# Mutating a minibinder against enoyl-ACP reductase

The binder covers a stretch of loops and helices on bacterial enoyl-[acyl-carrier-protein] reductase [NADH], where hydrophobic side chains lie among charged ones and exposed backbone. It has 92 residues and meets this surface mainly with strands 3 and 4, helix 2 and nearby loops.

Target sequence: MLEFKGKKALVTGSTRGIGLETARILAKGGADVCVNYFRSRKNADGAVEELKSYGSDAFAVRANVGNHEHIPPIFEQIKERWGKLDILVSNAALGLPTKAIEMTDKAWHLSMHTNAQALLVLVQKGEFLMPDGSKIVALSSLGSNRYIPGYAAIGVSKAAIETLTKYLAYELAERRINVNTVSGGFIDTDALKSFESYEHMLNEAIRRTPYGRAGKPEEVAEVVAFLCSDRASWVTGQVLVVDGGYSLA

Starting binder: GDDYTVKLRVSPDDDDTLTLIVFLVDDDGDVEATRSYKLIDDGGSMLVFPTDGPYDADDLDEDDDLDDDDVDEYEREVIEVVAESKLRRYRR

Structure prediction before any mutation:
Amino acid sequence: MLEFKGKKALVTGSTRGIGLETARILAKGGADVCVNYFRSRKNADGAVEELKSYGSDAFAVRANVGNHEHIPPIFEQIKERWGKLDILVSNAALGLPTKAIEMTDKAWHLSMHTNAQALLVLVQKGEFLMPDGSKIVALSSLGSNRYIPGYAAIGVSKAAIETLTKYLAYELAERRINVNTVSGGFIDTDALKSFESYEHMLNEAIRRTPYGRAGKPEEVAEVVAFLCSDRASWVTGQVLVVDGGYSLA
Amino acid sequence: GDDYTVKLRVSPDDDDTLTLIVFLVDDDGDVEATRSYKLIDDGGSMLVFPTDGPYDADDLDEDDDLDDDDVDEYEREVIEVVAESKLRRYRR
């Protein structure tokens, strides 16, 4: 039986990586999925066609969640097409590297605005479509609570996401709307393969992860999808670490 | 210290990736320093990664910059933040 049959889902940043894998799992589970992209229409079209092949009423919305004016139109399109939203996955982010001592005011503002405040605005603008029992999942990373070189702007913004998760979960609990965060370890994504230092980064992941490898996007996405399901109905306000044991040492 | 200006070259690598080159130019128009970055659209997330490929003055004169219409306002804001950070460090 299809676990997500009849569910309507939005996954931000969903044409590659963890976001796309999450969209795949939801669509194969029977959900109708709204894909979000920023730059590549080609990747968005490809994702939509793939999700349709699983039977999903999939479509794409171009939006940059770092521009909050782009957010209400997402929900107007969902309202027009489906009339409701059962699942919100907030995955889109800005990965702007900086050391804390060197961080400019603009880098701070942009990182907090894109990564942390976008979650808040997505919920504020989308909750009117969300029936009681809906699920909200955000993505974080290990840099929210441990040092990673050059990761200060990302790390502080992800810590804010983790805290927002708790406040939103408490405030939405009367409606049985769960809010959770998944914190991924070192995940081998297609975007990472574009870096000139990819092999070095991958070797560091192998060395530092107790499981001896980088994680796969689908290994994180499976946990995200679990949190989107009715099987997780008693789980709210939590940050679940999915890292192959990386953070233990 | 000396007054510097920042000049930028943004060029596409593929649908998901831009190369940004930041040139620090002195009062005489000479390129004093460069830094390069890749800006990667990872499915709707933007990743900024410094690269080790220094460029020289000849790269500044190439015609392959994206038009203003080819760079989203958000991308432009990210590019400006990266450029500002580089200028600040150099002037120290």
């Amino acid at each position: 039986m299809l676990e997500f049959k009849g569910k309507k889902a939005l996954v931000t940043g969903s044409t590659r990586g963890i976001g796309l894998e999450t969209a795949r799992i939801l669509a194969k589970g029977g959900a109708d999925v709204c894909v979000n992209y920023f730059r590549s229409r080609k990747n968005a079209d490809g994702a939509v066609e793939e999700l349709k092949s699983y039977g999903s009423d999939a479509f794409a919305v171009r939006a940059n969640v770092g521009n909050h004016e782009h957010i209400p139109p997402i929900f107007e399109q969902i309202k027009e097409r489906w009339g409701k939203l059962d699942i919100l996955v907030s995955n889109a982010a800005l990965g702007l590297p900086t050391k804390a001592i060197e961080m400019t005011d603009k880098a701070w503002h942009l990182s907090m605005h894109t990564n942390a405040q976008a979650l808040l605005v997505l919920v504020q603008k989308g909750e009117f479509l969300m029936p009681d029992g809906s699920k909200i999942v955000a993505l974080s990373s290990l840099g929210s609570n441990r040092y990673i070189p050059g990761y200060a702007a990302i790390g502080v913004s992800k810590a804010a996401i983790e805290t927002l998760t708790k406040y939103l979960a408490y405030e939405l609990a009367e409606r049985r709307i769960n809010v959770n965060t998944v914190s991924g370890g070192f995940i081998d994504t297609d975007a990472l393969k574009s870096f000139e230092s990819y092999e070095h980064m991958l070797n560091e992941a192998i060395r530092r992860t107790p499981y001896g490898r980088a994680g796969k996007p689908e290994e994180v996405a499976e946990v995200v999808a679990f949190l989107c399901s009715d099987r997780a109905s008693w789980v709210t306000g939590q940050v679940l670490v999915v890292d192959g044991g990386y953070s233990l040492a | 210290g000396d007054d510097y200006t920042v000049k930028l070259r943004v060029s596409p690598d593929d649908d998901d990736t831009l190369t940004l080159i930041v040139f620090l130019v002195d009062d005489d128009g000479d390129v004093e320093a460069t830094r390069s970055y890749k800006l990667i659209d990872d499915g709707g997330s933007m990743l900024v990664f410094p690269t080790d490929g220094p460029y020289d003055a000849d790269d500044l004169d190439e015609d392959d910059d994206l038009d203003d219409d080819d760079v989203d306002e958000y991308e432009r804001e990210v590019i400006e933040v990266v450029a500002e950070s580089k200028l600040r460090r150099y002037r120290r």

All structures and effects come from comparing computer predictions, and none is measured. Every mutation is in the binder, and each mutant is compared with the parent sequence, meaning the best design so far.

1. What does T51->V do on strand 4? It is predicted to be harmless, with no gain, and the parent sequence stays. Threonine only grazes target E196, and valine makes no lasting contact, so the lost hydroxyl seems to contribute little.

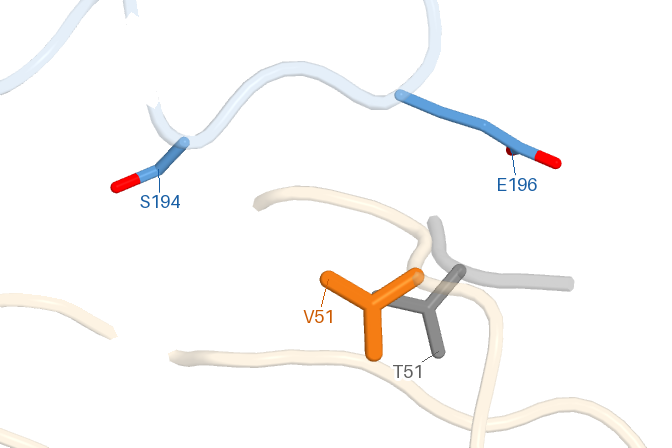
T51->V near target S194 and E196, with the old side chain gray, the new one orange and target residues blue. Each close-up shows one of several predicted models, with close polar atoms joined by dashes; the text counts only contacts that most of the models share.

2. How does I40->F fare on strand 3? It comes out level in the prediction and is not kept. Isoleucine rests against target A191 and F195, whereas phenylalanine reaches target R16 and A191. Binder D42 also loses its salt bridge to target R16, so the ring appears to trade contacts without net benefit.

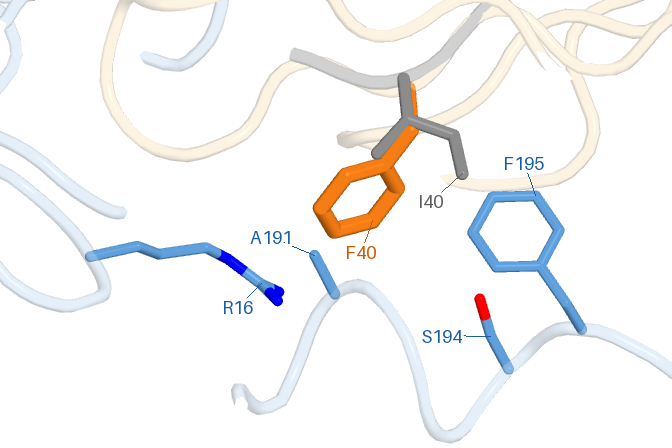
I40->F beside target R16, A191, S194 and F195.

3. What follows from V78->T/V81->S in helix 2? Predicted affinity decreases, and the pair is dropped. In the parent sequence, V78 lies against target L94 and L110, and V81 against target K106 and A107. The mutant has no reliable pose. Hydroxyls probably suit this largely nonpolar face poorly, though neither mutation can be blamed alone.

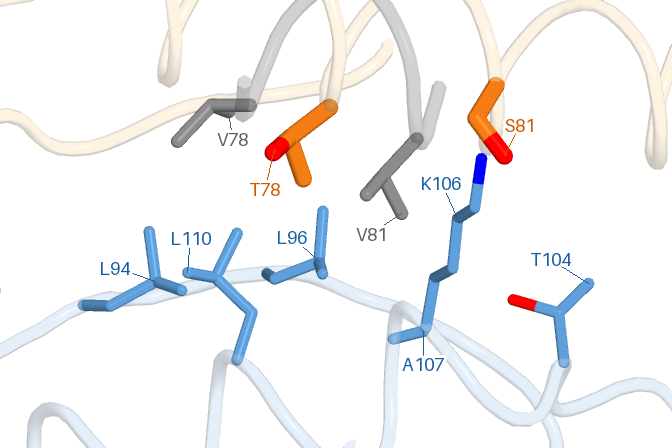
V78->T/V81->S overlaid on the parent's pose, with target L94, K106, A107 and L110.

4. What about D15->W/M46->K, in a loop and strand 4? This mutant is far inferior by the score and is discarded. Binder D15 only brushes target R39, S40 and K42, but M46 nestles against target F38 and L94 while its backbone pairs with target A93 and G95. The model cannot place the mutant with confidence. A charge among those hydrophobic residues is a plausible cause, although the bulky tryptophan may contribute.

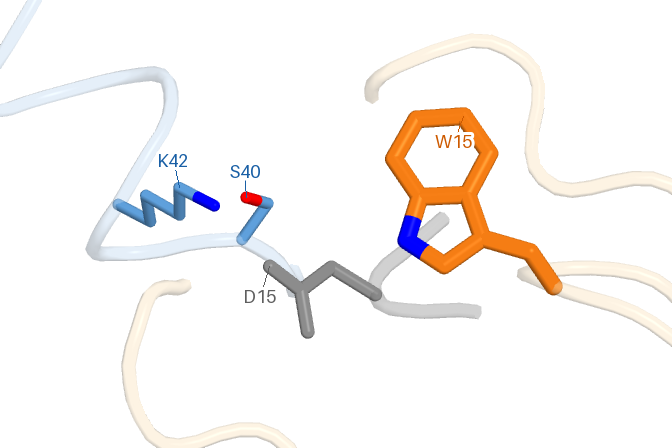
D15->W overlaid on the parent's pose, near target S40 and K42.

5. How does M46->L compare? It outperforms the parent sequence in silico and replaces it. Leucine retains the packing against target F38 and L94 and the backbone bonds to target A93 and G95. Elsewhere, binder D15, F49 and R89 gain contacts with target R39, L192 and E102 respectively, while binder Y74 loses some. The less flexible leucine may seat the strand better.

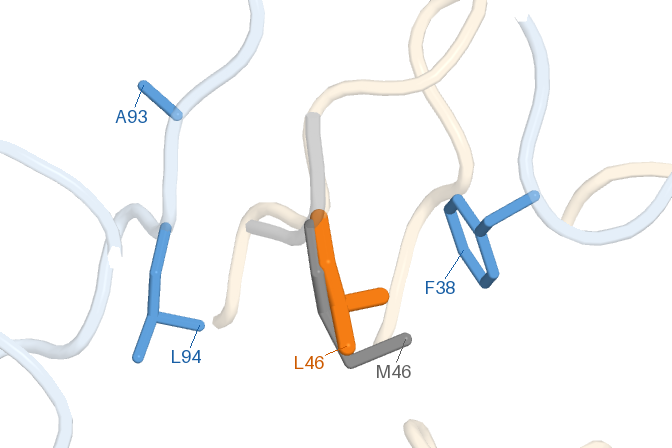
M46->L among target F38, A93 and L94.

6. What happens with Y74->E in helix 2? The mutation is predicted to be harmful and is set aside. Like tyrosine, glutamate touches target F38 and N64, and it adds a hydrogen bond to target N67. However, binder D41 loses target F38, and binder V48 loses target L96. An aromatic ring probably supports this patch better than a carboxylate does.

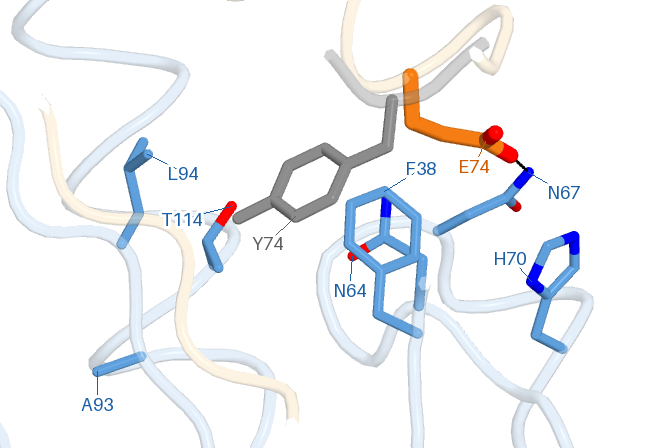
Y74->E with target F38, N64, N67 and L94.

7. What is the effect of L47->V on strand 4? The mutant comes out behind in the prediction, so leucine stays. Leucine barely reaches target G95 and A191. Valine sits against G95, but its binder neighbors L46 and F49 lose target F38 and L192 respectively. The shorter, beta-branched side chain may shift how the strand lies.

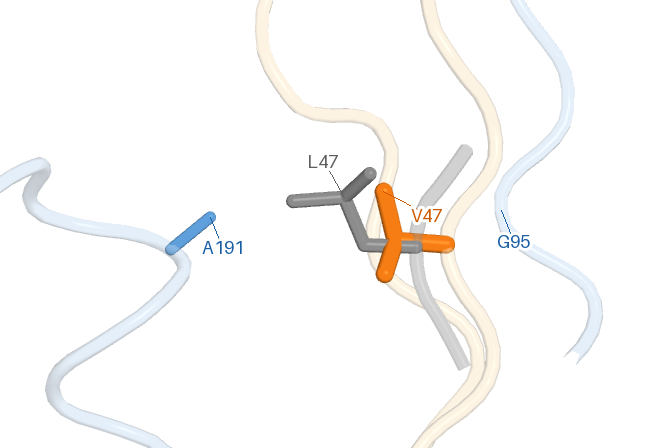
L47->V near target G95 and A191.

8. How does D41->S/D72->E perform, in strand 3 and a loop? It underperforms by a wide margin in silico and is rejected. Both binder aspartates touch target F38, and D72 also meets target R39 and forms a salt bridge with target R62. No dependable pose emerges for the mutant, so contacts cannot show which mutation matters.

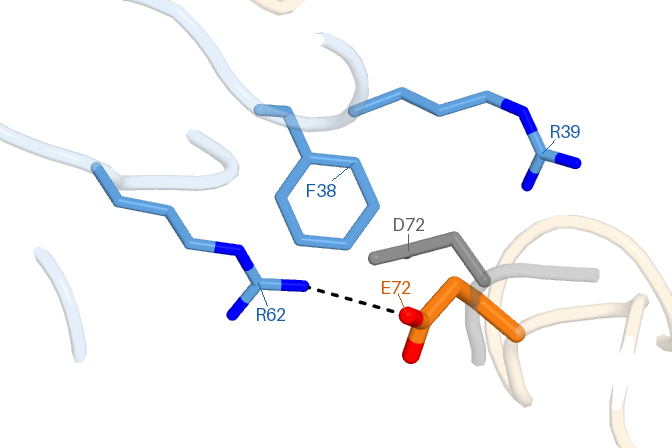
D72->E with target F38, R39 and R62.

9. And D72->E alone? Predicted affinity is essentially unchanged, and the parent sequence stands. Glutamate loses target F38 but preserves the contact with target R39 and the salt bridge to target R62. This suggests that the previous loss arose from D41->S, or from the combination.

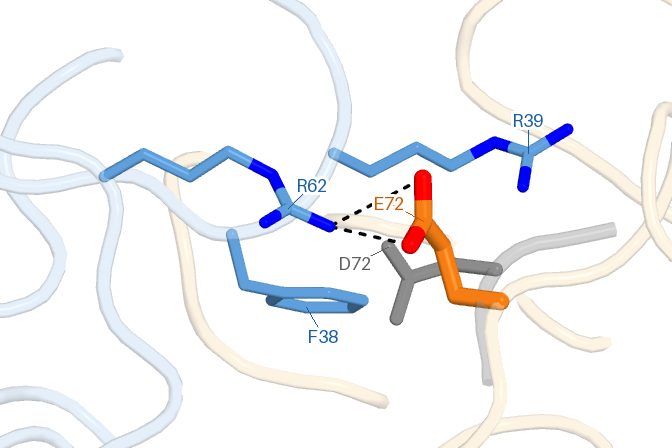
D72->E on its own, beside target F38, R39 and R62.

10. What comes of R35->Q/R88->V, in strand 3 and helix 2? The mutant is superior by the score and becomes the parent sequence. Binder position 35 has no stable target contact with either residue. At 88, valine settles against target T104, which arginine only skims. Closer packing may help, as may removing positive charge near a target rich in basic residues, but the mutations are not separated.

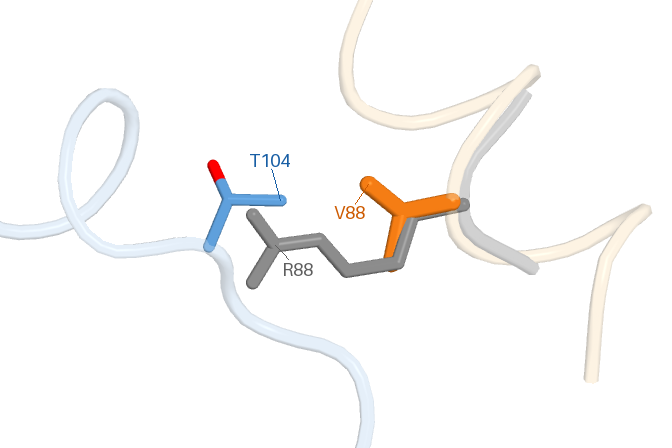
R88->V next to target T104.

11. Where does E75->R/S85->A, in helix 2, leave the design? Predicted affinity falls, and neither mutation is retained. Binder E75 touches target F38 and forms a salt bridge with target R39, whereas arginine puts a like charge beside R39. Binder D41, L46 and D72 also lose target F38. Alanine at 85, like serine, hardly reaches target T104. Repulsion is the likelier explanation, though it is not isolated.

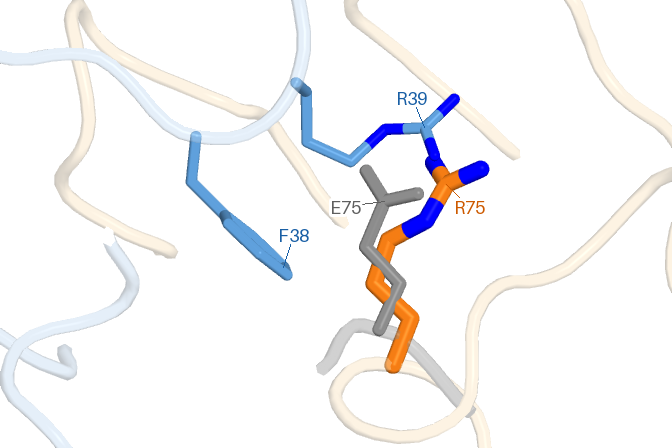
E75->R facing target F38 and R39.

12. What does R89->A do in helix 2? It is predicted to be helpful and is carried forward. Alanine still touches target E102 but gives up arginine's salt bridge to it. Binder R92 exchanges a hydrogen bond to target I101 for packing there, and binder D72 and E84 lose some packing. These contacts do not explain the gain.

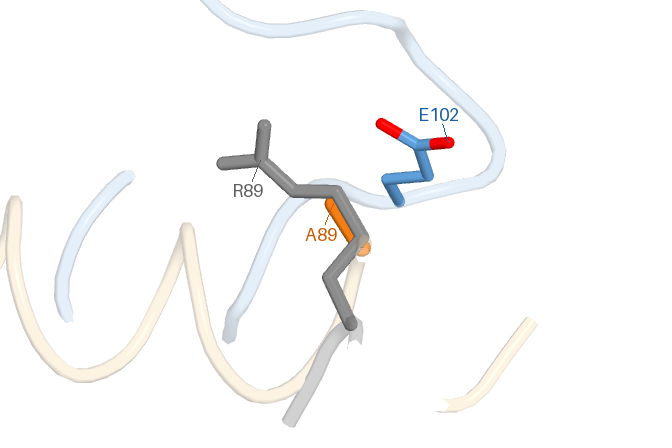
R89->A beside target E102.

13. How does the loop mutation D72->M turn out? It is inferior by the score, and aspartate remains. Methionine lies against target F38 and R39 but cannot form the salt bridge to target R62. Binder D41, L46 and E75 lose target F38, despite gains elsewhere. Since glutamate is tolerated at 72, negative charge seems to matter more than length.

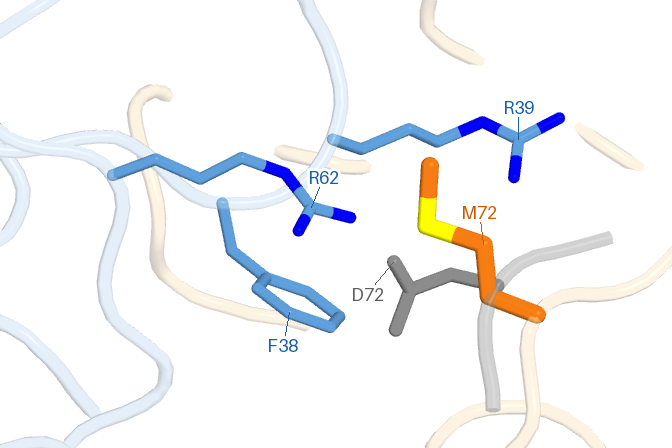
D72->M with target F38, R39 and R62.

14. What results from F49->E/S85->L, in strand 4 and helix 2? The pair comes out ahead in the prediction and joins the parent sequence. Phenylalanine packs against target L192 and F195. Glutamate loses L192 but keeps F195, and hydrogen-bonds to the backbone of target E196 and S197 and to the S197 side chain. Where serine only skirts target T104 and A107, leucine fills a patch formed by target L96, T98, M103, T104 and A107. Either mutation, or both, could account for the gain.

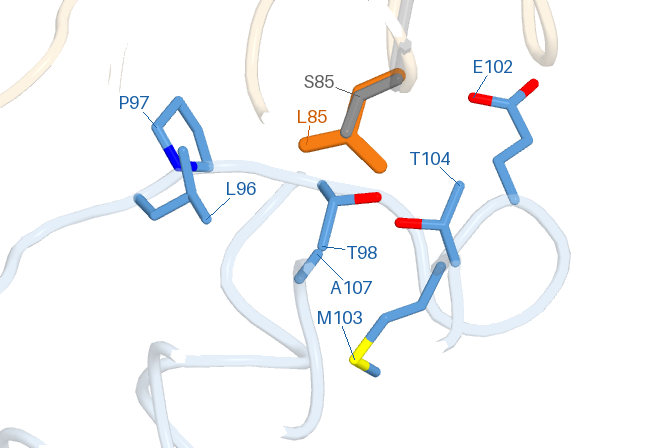
S85->L against target L96, T98, M103, T104 and A107.

15. How does L47->W fare on strand 4? It ties by the score and is not adopted. Leucine now touches target F195, and tryptophan extends that contact to target A93, L94 and G95. Meanwhile, binder D15 loses its backbone bond to target R39, and binder L85 loses target L96, perhaps offsetting the added packing.

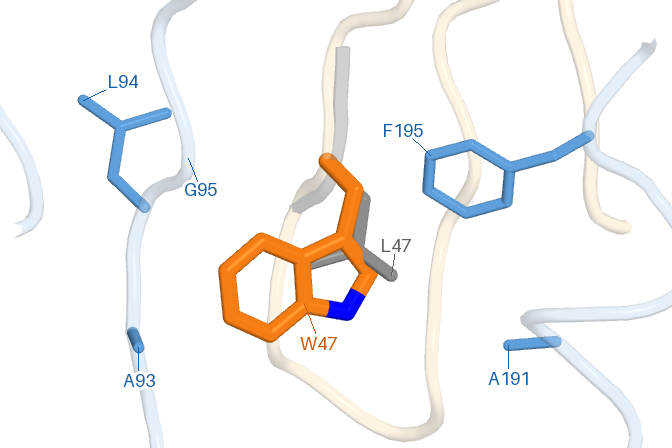
L47->W among target A93, L94, G95 and F195.

16. What about K86->F in helix 2? The prediction shows no real difference, so lysine stays. Neither side chain has a persistent target contact, which suggests that added hydrophobic area does little without a partner.

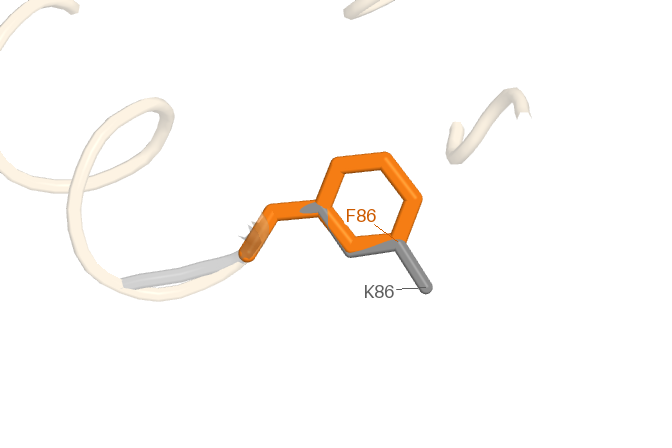
K86->F, with no target residue close enough to draw.

17. What does D15->E/L47->W do, in a loop and strand 4? It performs on a par with the parent sequence in silico and is not kept. Glutamate preserves the backbone bond to target R39 but swaps aspartate's salt bridge with target K42 for packing there and a hydrogen bond to target S40. Tryptophan adds target L94 and G95 to leucine's contact with F195, and binder L85 again loses target L96. The exchanges appear to balance.

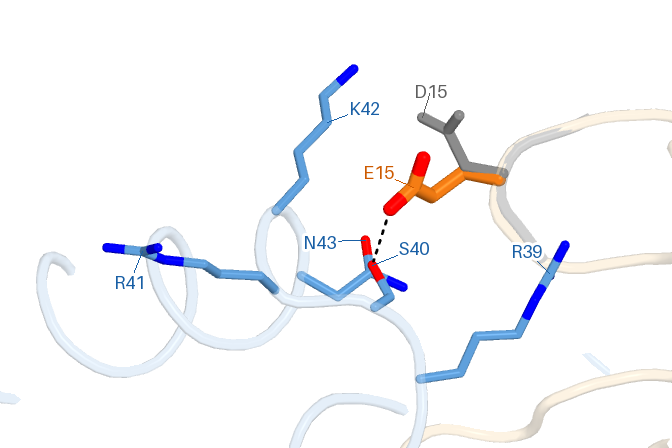
D15->E near target R39, S40 and K42.

The best design is mutant 14, which carries R35->Q/M46->L/F49->E/S85->L/R88->V/R89->A. It is far superior to the starting binder by the score, and its interface is predicted with confidence.

Final binder: GDDYTVKLRVSPDDDDTLTLIVFLVDDDGDVEATQSYKLIDDGGSLLVEPTDGPYDADDLDEDDDLDDDDVDEYEREVIEVVAELKLVAYRR

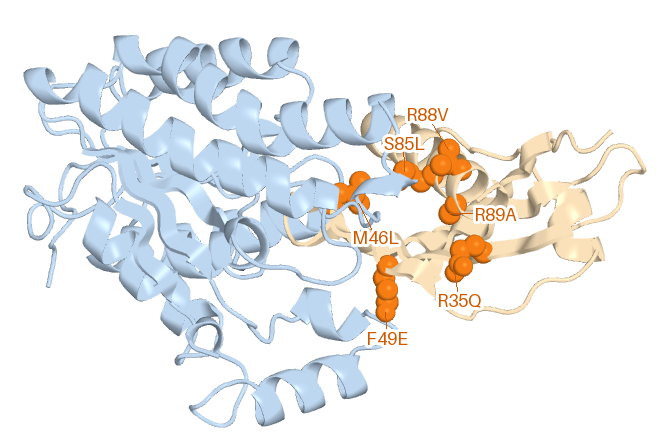
The final complex, with the target pale blue, the binder pale orange and side chains that differ from the start as orange spheres.

The predictions favor a binder whose strand 4 pairs with the backbone of target A93 and G95, with leucine at binder 46 against target F38 and L94, and leucine or tryptophan at 47. Along helix 2, they favor tyrosine at 74 and nonpolar side chains at 78, 81, 85 and 88, covering the target from L94 to L110, with alanine over arginine at 89. Acidic binder residues suit the target's arginines, with position 72 facing R62 and position 75 facing R39, while binder E49 finds hydrogen bonds at target E196 and S197. The support for 49, 75, 78, 81, 85 and 88 comes from paired mutations, as does the case for keeping binder D41.

The predictions argue against charge at binder 46 or 74, hydroxyls at 78 and 81 together, valine at 47, and giving up the acid at 72 or 75. Extra bulk at 40, 47 or 86 brings no predicted benefit.